# Fitting an antibody Fv to a Mesorhizobium RNA-binding protein

The site on this Mesorhizobium RNA-binding protein posed a mixed chemical problem: greasy helix and loop surfaces lay beside charged side chains, which are costly to bury without a partner. All structures and binding outcomes here were computed, and none was measured.

Target: MSLSRCRGVYWPADLNMLQRVFERLCTERRLAKKDRDQRDRLAMEVFQVFDDGTKDEAELLRAISKRRQA

Starting Fv: VH: QITLKESGPTLVKPTQTLTLTCTVSGFSLTDYRVNWIRQPPGKALEWLGVINEYDLKYYNAAFMSRLTITKDNSKNQVVLTMNNMDPVDTATYYCARFSYTDDGEMTPYWGQGTLVTVSS VL: DIQMTQSPSSLSASVGDRVTITCKASQDYGWLVAWYQQKPGKAPKLLIYDDSDRATGVPDRFSGSGYGTDFTFTISSLQPEDIATYFCQQDTFFSVTFGQGTKLEIK

In silico complex, binder last:
């Protein structure tokens, strides 16, 4: 997955929201705490979808829940 | 051998901009993220921010209004810029890589740190 | 924003004592904790990672455990060379958070 489109600087409230989305997706996908490669790829996907224009927490969760990273 | 080394001025006047360079060796900045951390004398470590393999940057909210992290992959350099320095910003500044081996062992690499004093 | 609250902030103990230090994460985001030793003028040295795994070369008097948001670091029998500041770290991909540190001294 290419991440070259990420802008690189985020507001604190957005980061907190992205963290919540990420943790819920880890739970849904049953990613163990030590599945670092999969967790890293998921985290970057969360940033990418946000940067592409999906800014709402519920919409982010729905959009990424339909996508598989493994 | 993996190393990180901070370089830059050790004395800065209030209101000036601090620029520190972290020069890395033994790994590529396209493969690993680099963090900036500081520690005021006698106080706790404060994470400032990170720049990752894809140039994505996350900053501690307390510092993001005056903090910029950039890198040059071909020069093996990560640069911290912090505007409007104040005496409370006096600290030892570190760059660090928090990484794991393929076998799951954590292998953090810290630079030696550089003390930056902010005073008149 | 994850905060790591470490206690106690300072501790005085005798050689041979069992020492216990705790960190609490403000939220359970499923990230594991590392513990570091730092001596004056030095960069931190890793002792424990992933809550309970000892780093290579670290004596077995050092141990850690964690559950939920509660993380514990123990020195089973304090040695003179263990005088240092100890702190926890959590790296959440979105941020890195450190406990405020525990300064350990010998009585």
């Amino acid at each position: 997955m290419s991440l070259s489109r990420c802008r690189g600087v985020y507001w604190p409230a957005d980061l907190n929201m992205l963290q919540r989305v990420f943790e819920r997706l880890c739970t849904e996908r049953r990613l163990a705490k030590k599945d670092r490669d999969q967790r890293d790829r998921l985290a970057m996907e969360v940033f990418q979808v946000f940067d592409d224009g999906t800014k709402d927490e519920a919409e982010l969760l729905r959009a990424i829940s339909k996508r598989r990273q493994a | 051998q993996i190393t990180l080394k901070e370089s830059g001025p050790t004395l800065v006047k209030p209101t000036q901009t601090l620029t520190l360079t972290c020069t890395v060796s033994g790994f590529s900045l396209t493969d690993y993220r680099v963090n900036w951390i500081r520690q005021p004398p006698g106080k706790a470590l404060e994470w400032l921010g990170v720049i990752n393999e894809y140039d994505l940057k996350y900053y501690n909210a307390a510092f993001m209004s005056r903090l910029t992290i950039t890198k040059d992959n071909s020069k093996n350099q990560v640069v911290l810029t912090m505007n409007n320095m104040d005496p409370v910003d006096t600290a030892t500044y570190y760059c660090a890589r928090f990484s794991y081996t393929d076998d799951g062992e954590m292998t953090p690499y810290w630079g030696q740190g550089t003390l930056v004093t902010v005073s008149s | 924003d994850i905060q790591m609250t470490q206690s106690p902030s300072s501790l005085s103990a005798s050689v041979g004592d069992r020492v216990t230090i705790t960190c609490k994460a403000s939220q359970d985001y499923g990230w594991l904790v590392a513990w570091y030793q730092q001596k004056p003028g030095k960069a931190p040295k890793l002792l424990i990672y992933d809550d309970s795994d000892r780093a290579t070369g670290v004596p077995d008097r050092f141990s850690g455990s964690g559950y939920g948001t509660d993380f514990t670091f123990t020195i089973s029998s304090l040695q003179p060379e263990d005088i240092a500041t100890y702190f926890c770290q959590q790296d959440t991909f979105f941020s890195v958070t450190f406990g405020q540190g525990t300064k350990l001294e010998i009585k």

Numbering is sequential along each chain. Binder residues are marked VH or VL, and unmarked residues are the target's. Each candidate was compared with the parent sequence, the best design up to that point.

## 1. VH Leu56Ile

VH Leu56, in CDR-H2, lay against Cys6 and Tyr10. The isoleucine variant was predicted to bind about as well as the parent sequence and was not kept. It retained Tyr10 and traded Cys6 for Gly8, apparently an even exchange.

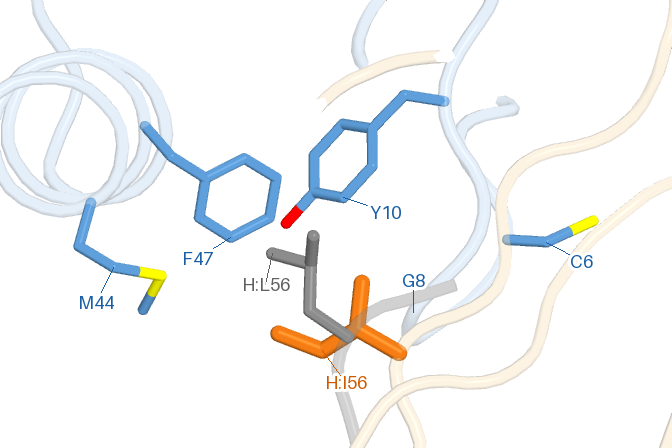
VH Leu56Ile near Cys6, Gly8 and Tyr10, with the old side chain gray, the new one orange and target residues blue. Each close-up shows one of several predicted models, with close polar atoms joined by dashes; the text goes by what most predictions agree on, which may be fewer bonds.

## 2. VH Leu56Trp and VL Thr92Asn

VH Leu56 touched Cys6 and Tyr10, while VL Thr92, in CDR-L3, grazed Gln19. The pair was a predicted improvement and was carried forward. The tryptophan spanned Arg7 through Tyr10 and reached Asp51; the asparagine still only grazed Gln19. Broader loop coverage may have outweighed lost CDR-L3 contacts with Ala43, Met44 and Phe47, though neither mutation was isolated.

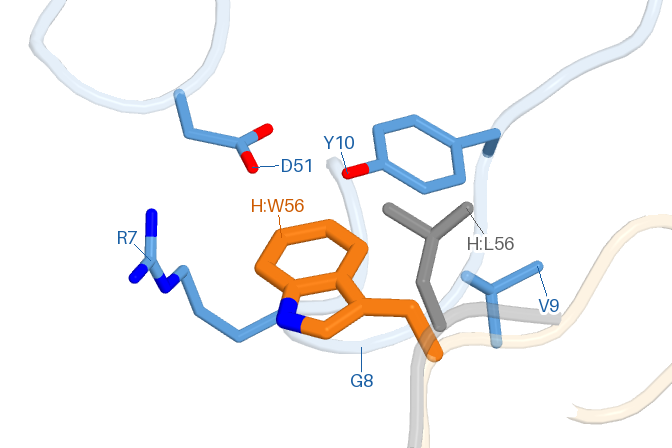
VH Leu56Trp near Arg7 through Tyr10 and Asp51, with the earlier binder overlaid on the candidate's pose.

## 3. VH Trp56Ile

VH Trp56 covered that loop and Asp51. With isoleucine there, modelled binding was compromised, so tryptophan stayed. Only the Tyr10 contact survived at this position. VL Phe93 regained Met44 and Phe47, which apparently did not make up for the missing ring.

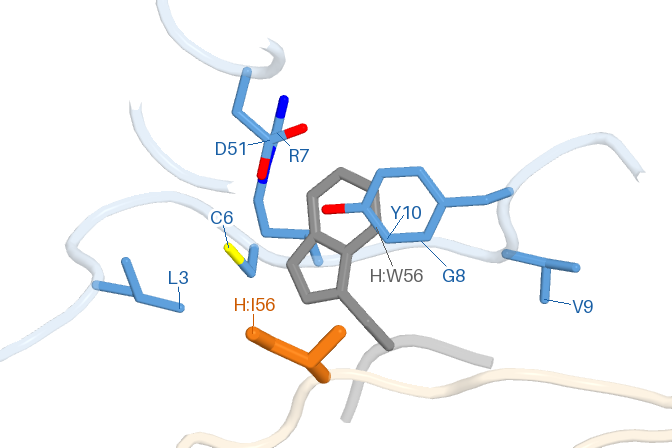
VH Trp56Ile beside Arg7, Gly8, Val9, Tyr10 and Asp51.

## 4. VH Trp56Ile and VL Tyr29Met

This candidate replaced both the loop-covering VH Trp56 and VL Tyr29, which rested on Glu23 from CDR-L1. Expected binding was far weaker than the parent sequence's, and the pair was dropped. The complex could not be modelled reliably, leaving no contacts to interpret.

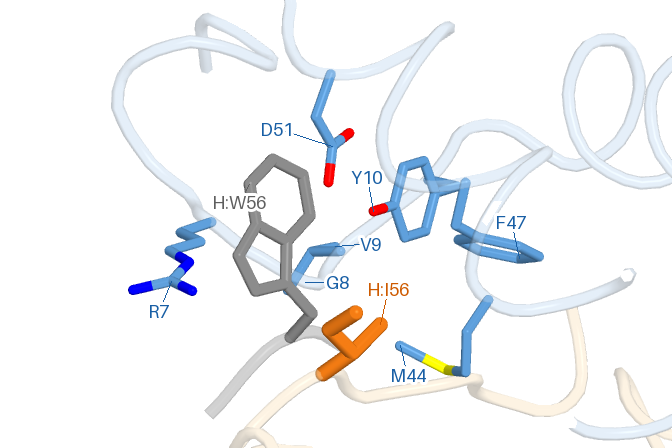
VH Trp56Ile with Arg7 through Tyr10, Met44, Phe47 and Asp51.

## 5. VL Gly30Ala

VL Gly30, in CDR-L1, brushed Lys33 and Arg39. The alanine variant was predicted to bind about as avidly as the parent sequence and was set aside. Its methyl group met Lys33, probably too small a gain to matter.

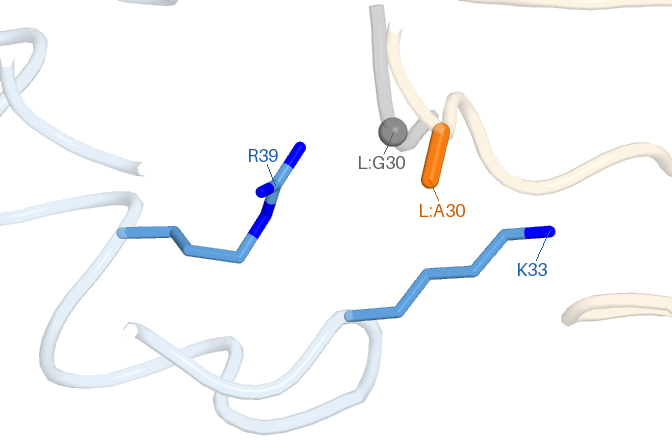
VL Gly30Ala near Lys33 and Arg39.

## 6. VL Tyr29His

VL Tyr29 leaned on Glu23. Histidine was computed to be a wash and was not adopted. It kept that packing and added a hydrogen bond to Glu23, while contacts elsewhere shifted both ways. The bond may only have repaid the cost of displacing water.

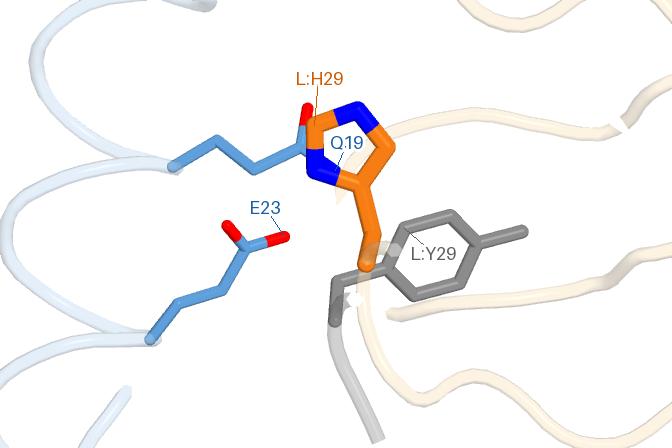
VL Tyr29His beside Gln19 and Glu23.

## 7. VL Tyr29Met

Here the VL Tyr29 ring on Glu23 gave way to methionine alone. Predicted binding suffered, and tyrosine remained. No dependable pose emerged, but the tolerance for histidine suggested that a flat, polar ring suited this spot better than a flexible, nonpolar chain.

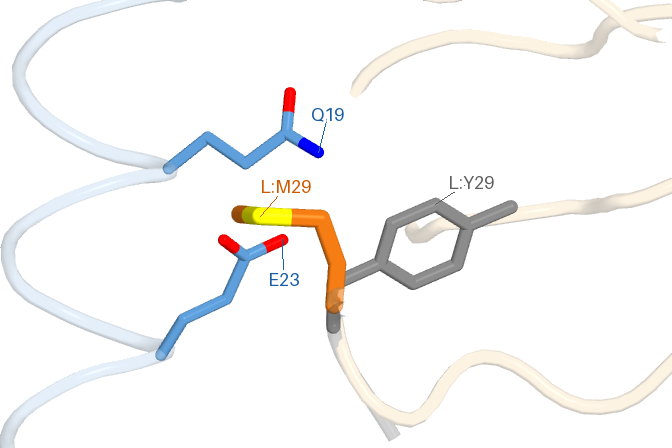
VL Tyr29Met near Gln19 and Glu23, with the candidate overlaid on the earlier design's pose.

## 8. VL Phe93Leu

VL Phe93, in CDR-L3, sat against Asp40 and Ala43. For the leucine variant, binding was expected to be far weaker, so it was discarded. Its placement was uncertain; leucine may have lacked the reach and flat face to cover this helix.

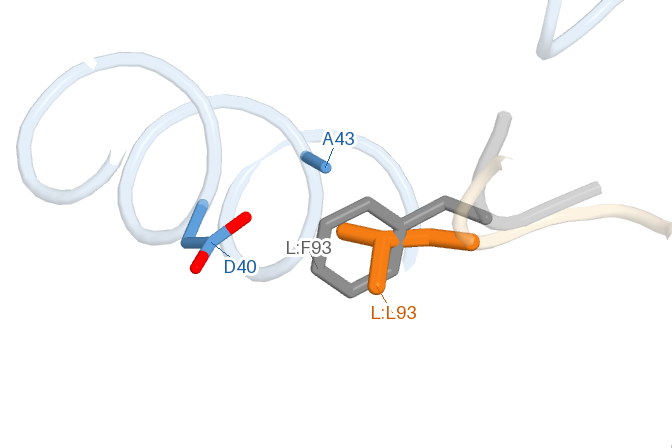
VL Phe93Leu beside Asp40 and Ala43.

## 9. VL Asp50His

VL Asp50, in CDR-L2, formed a salt bridge with Arg36. The histidine variant was predicted to bind far less avidly and was rejected. It gave no trustworthy pose, but a largely neutral ring would presumably have deprived Arg36 of its countercharge.

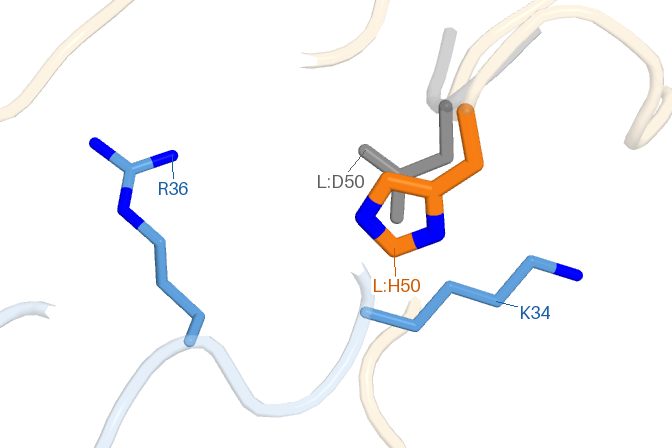
VL Asp50His near Lys34 and Arg36.

## 10. VH Tyr58Leu

VH Tyr58, in CDR-H2, contacted Tyr10, Leu15 and Phe47. Leucine was a large predicted improvement and entered the parent sequence. It held Tyr10 and Phe47 but released Leu15, while nearby loop contacts rearranged. The contacts alone did not explain the gain; perhaps the smaller side chain let the surfaces settle together.

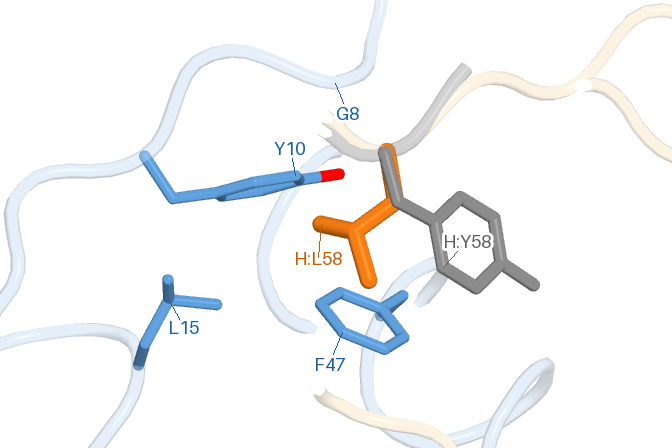
VH Tyr58Leu near Tyr10, Leu15 and Phe47, with the earlier binder overlaid on the candidate's pose.

## 11. VH Leu58Ile and VL Asp53Ala

VH Leu58 touched Tyr10 and Phe47, and VL Asp53, in CDR-L2, paired with Lys34. With both mutations, modelled binding was impaired, and neither was kept. The isoleucine exchanged Tyr10 for Leu15, and the alanine made no lasting contact. Either the altered branching or the lost salt bridge could have been responsible.

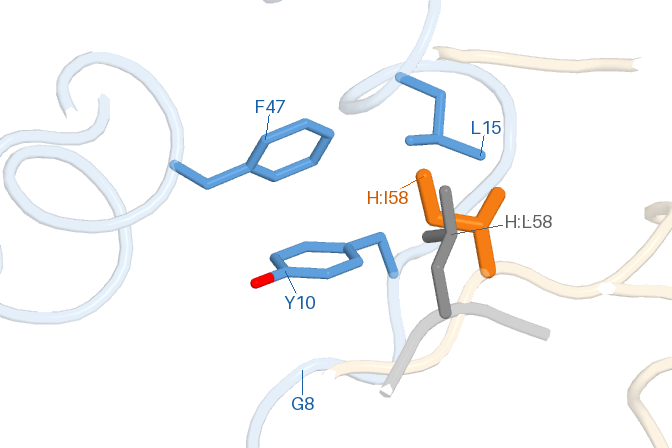
VH Leu58Ile among Gly8, Tyr10, Leu15 and Phe47.

## 12. VL Asp53Asn

This mutation neutralized VL Asp53, the partner of Lys34, while roughly preserving its shape. Binding was expected to be weaker than the parent sequence's, so aspartate stayed. Asparagine only skimmed Lys34, suggesting that the charge itself mattered.

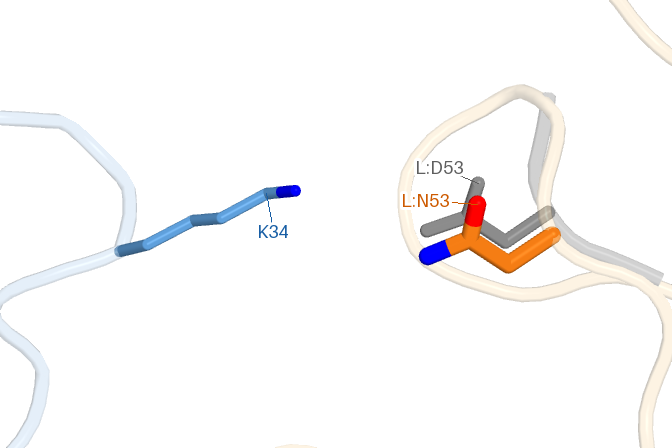
VL Asp53Asn beside Lys34.

## 13. VH Trp56Leu

By now, VH Trp56 lay against Met44 and Phe47. The variant restoring leucine was predicted to bind more avidly and became the parent sequence. Leucine contacted Tyr10 and Phe47, and VL Phe93 picked up Met44. The preferred size at VH position 56 may have changed once VH Leu58 was present.

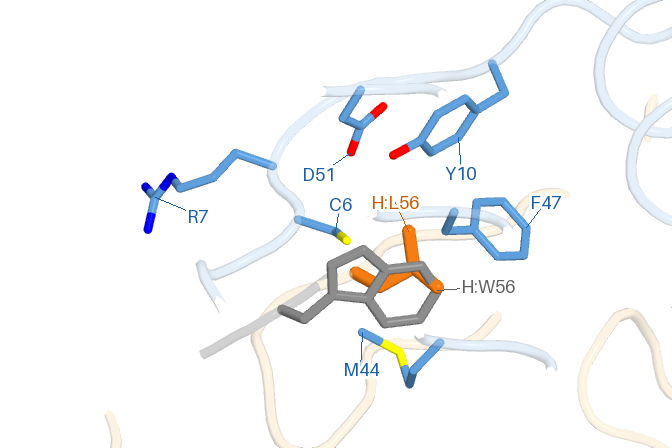
VH Trp56Leu near Tyr10, Met44 and Phe47.

## 14. VL Trp31Ile

VL Trp31, in CDR-L1, scarcely reached Lys33. Isoleucine made no appreciable predicted difference and was not retained. It touched Lys33 just as lightly, so the large ring had probably contributed little.

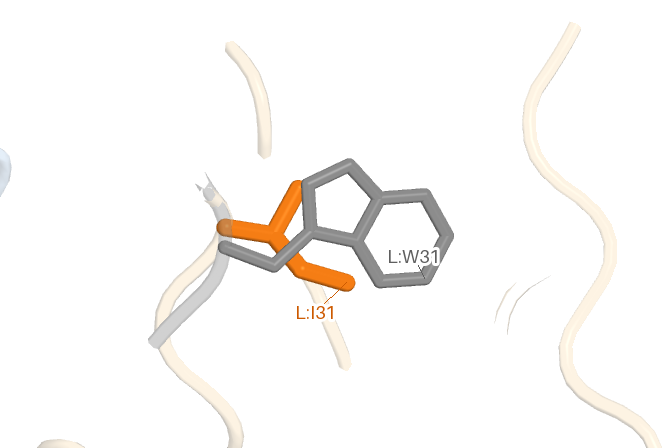
VL Trp31Ile, with no target residue close enough to draw.

## 15. VL Gly30Pro and VL Phe94Asn

VL Gly30 brushed Lys33 and Arg39, while VL Phe94, in CDR-L3, nestled among Leu18, Gln19, Phe22 and Phe47. Expected binding was on par with that of the parent sequence, which stood. Proline met Lys33, but VL Asn94 only grazed Ala43 and Phe47. New hydrogen bonds from VL Asn92 to Glu23 and Arg39 may have offset the lost packing.

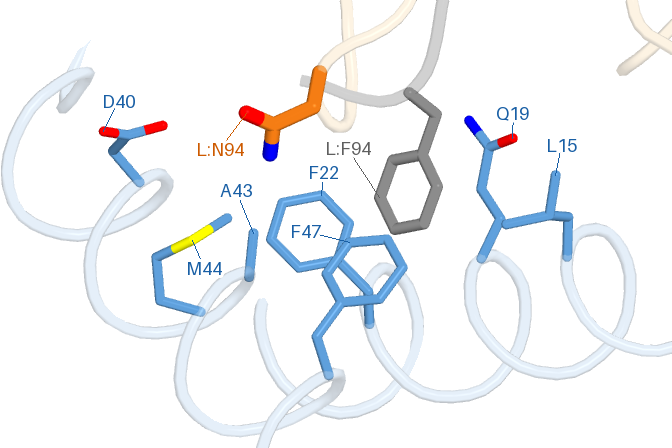
VL Phe94Asn near Gln19, Phe22, Ala43 and Phe47.

## 16. VL Gly30Trp

Tryptophan replaced VL Gly30 at the fringe of Lys33 and Arg39. This variant was predicted to bind about as well as the parent sequence and was passed over. Like alanine, it rested on Lys33, with its extra bulk presumably in solvent.

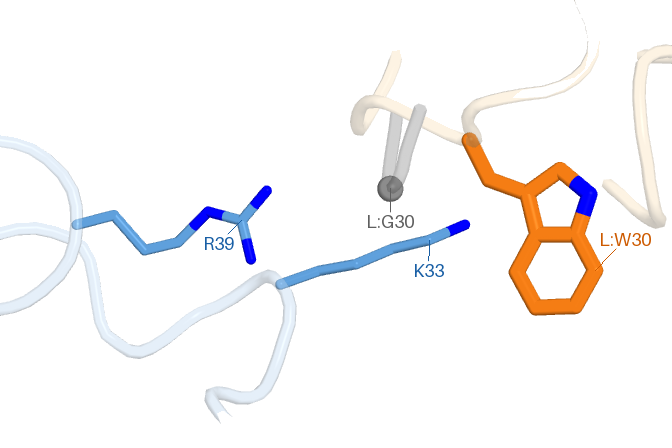
VL Gly30Trp near Lys33 and Arg39.

## 17. VH Gly104Ala and VL Leu32Ile

VH Gly104, in CDR-H3, had no persistent target contact; VL Leu32, in CDR-L1, lay along Lys33 and Lys34. The pair was a predicted setback and was dropped. The alanine stayed clear of the target, and the isoleucine traded Lys34 for Arg36. CDR-H3 gained backbone hydrogen bonds, but VH Tyr100 lost Arg36. Either mutation might have disturbed the fit around this basic patch.

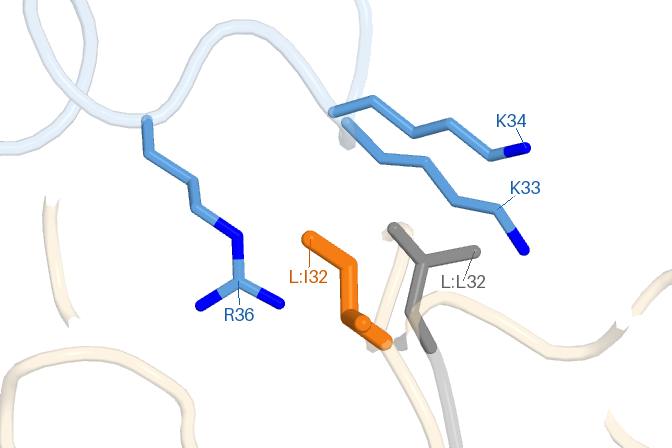
VL Leu32Ile beside Lys33, Lys34 and Arg36.

## 18. VH Asp55Gly and VL Gly30Asp

VH Asp55, in CDR-H2, made no consistent contact, and VL Gly30 skimmed Lys33 and Arg39. With both replaced, computed binding was essentially untouched, and the parent sequence stood. The glycine grazed Cys6 and Arg7, while the new aspartate formed a salt bridge with Lys33, perhaps too exposed to add much.

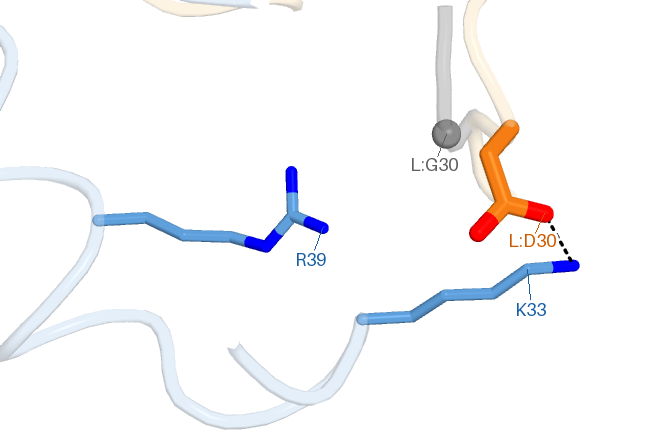
VL Gly30Asp near Lys33 and Arg39.

## What the predictions favored

The best design carried VH Tyr58Leu and VL Thr92Asn. It had a confidently modelled interface and was predicted to bind far better than the start.

Final Fv: VH: QITLKESGPTLVKPTQTLTLTCTVSGFSLTDYRVNWIRQPPGKALEWLGVINEYDLKLYNAAFMSRLTITKDNSKNQVVLTMNNMDPVDTATYYCARFSYTDDGEMTPYWGQGTLVTVSS VL: DIQMTQSPSSLSASVGDRVTITCKASQDYGWLVAWYQQKPGKAPKLLIYDDSDRATGVPDRFSGSGYGTDFTFTISSLQPEDIATYFCQQDNFFSVTFGQGTKLEIK

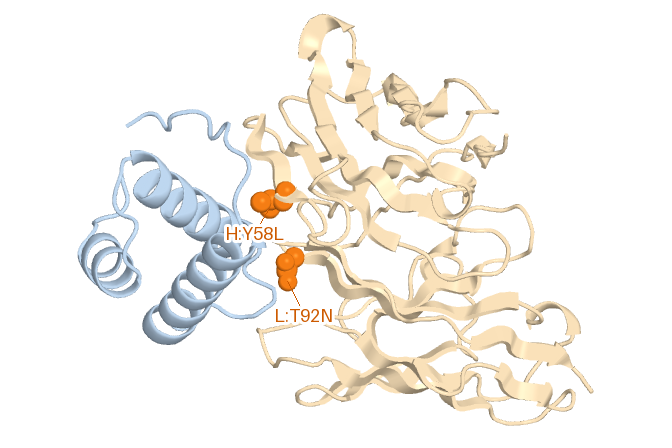
The final complex, with the target pale blue, the binder pale orange and side chains that differ from the start as orange spheres.

Against Tyr10 and Phe47, the predictions favored leucines at VH positions 56 and 58; tryptophan at the former looked useful only while VH Tyr58 remained. They favored aromatic VL Phe93 on the helix from Asp40 to Phe47, and tyrosine or histidine at VL position 29 beside Glu23. Around Lys34 and Arg36, they called for the negative charges of VL Asp50 and VL Asp53, with VL Leu32 and VH Tyr100 packed alongside.

VL positions 30 and 31 were permissive, VL Phe94 was replaceable in the one pairing tried, and the contribution of VL Asn92 was never isolated. The predicted liabilities were neutralizing either CDR-L2 aspartate, replacing the ring at VL position 29 or 93 with a nonaromatic chain, and combining VH Gly104Ala with VL Leu32Ile.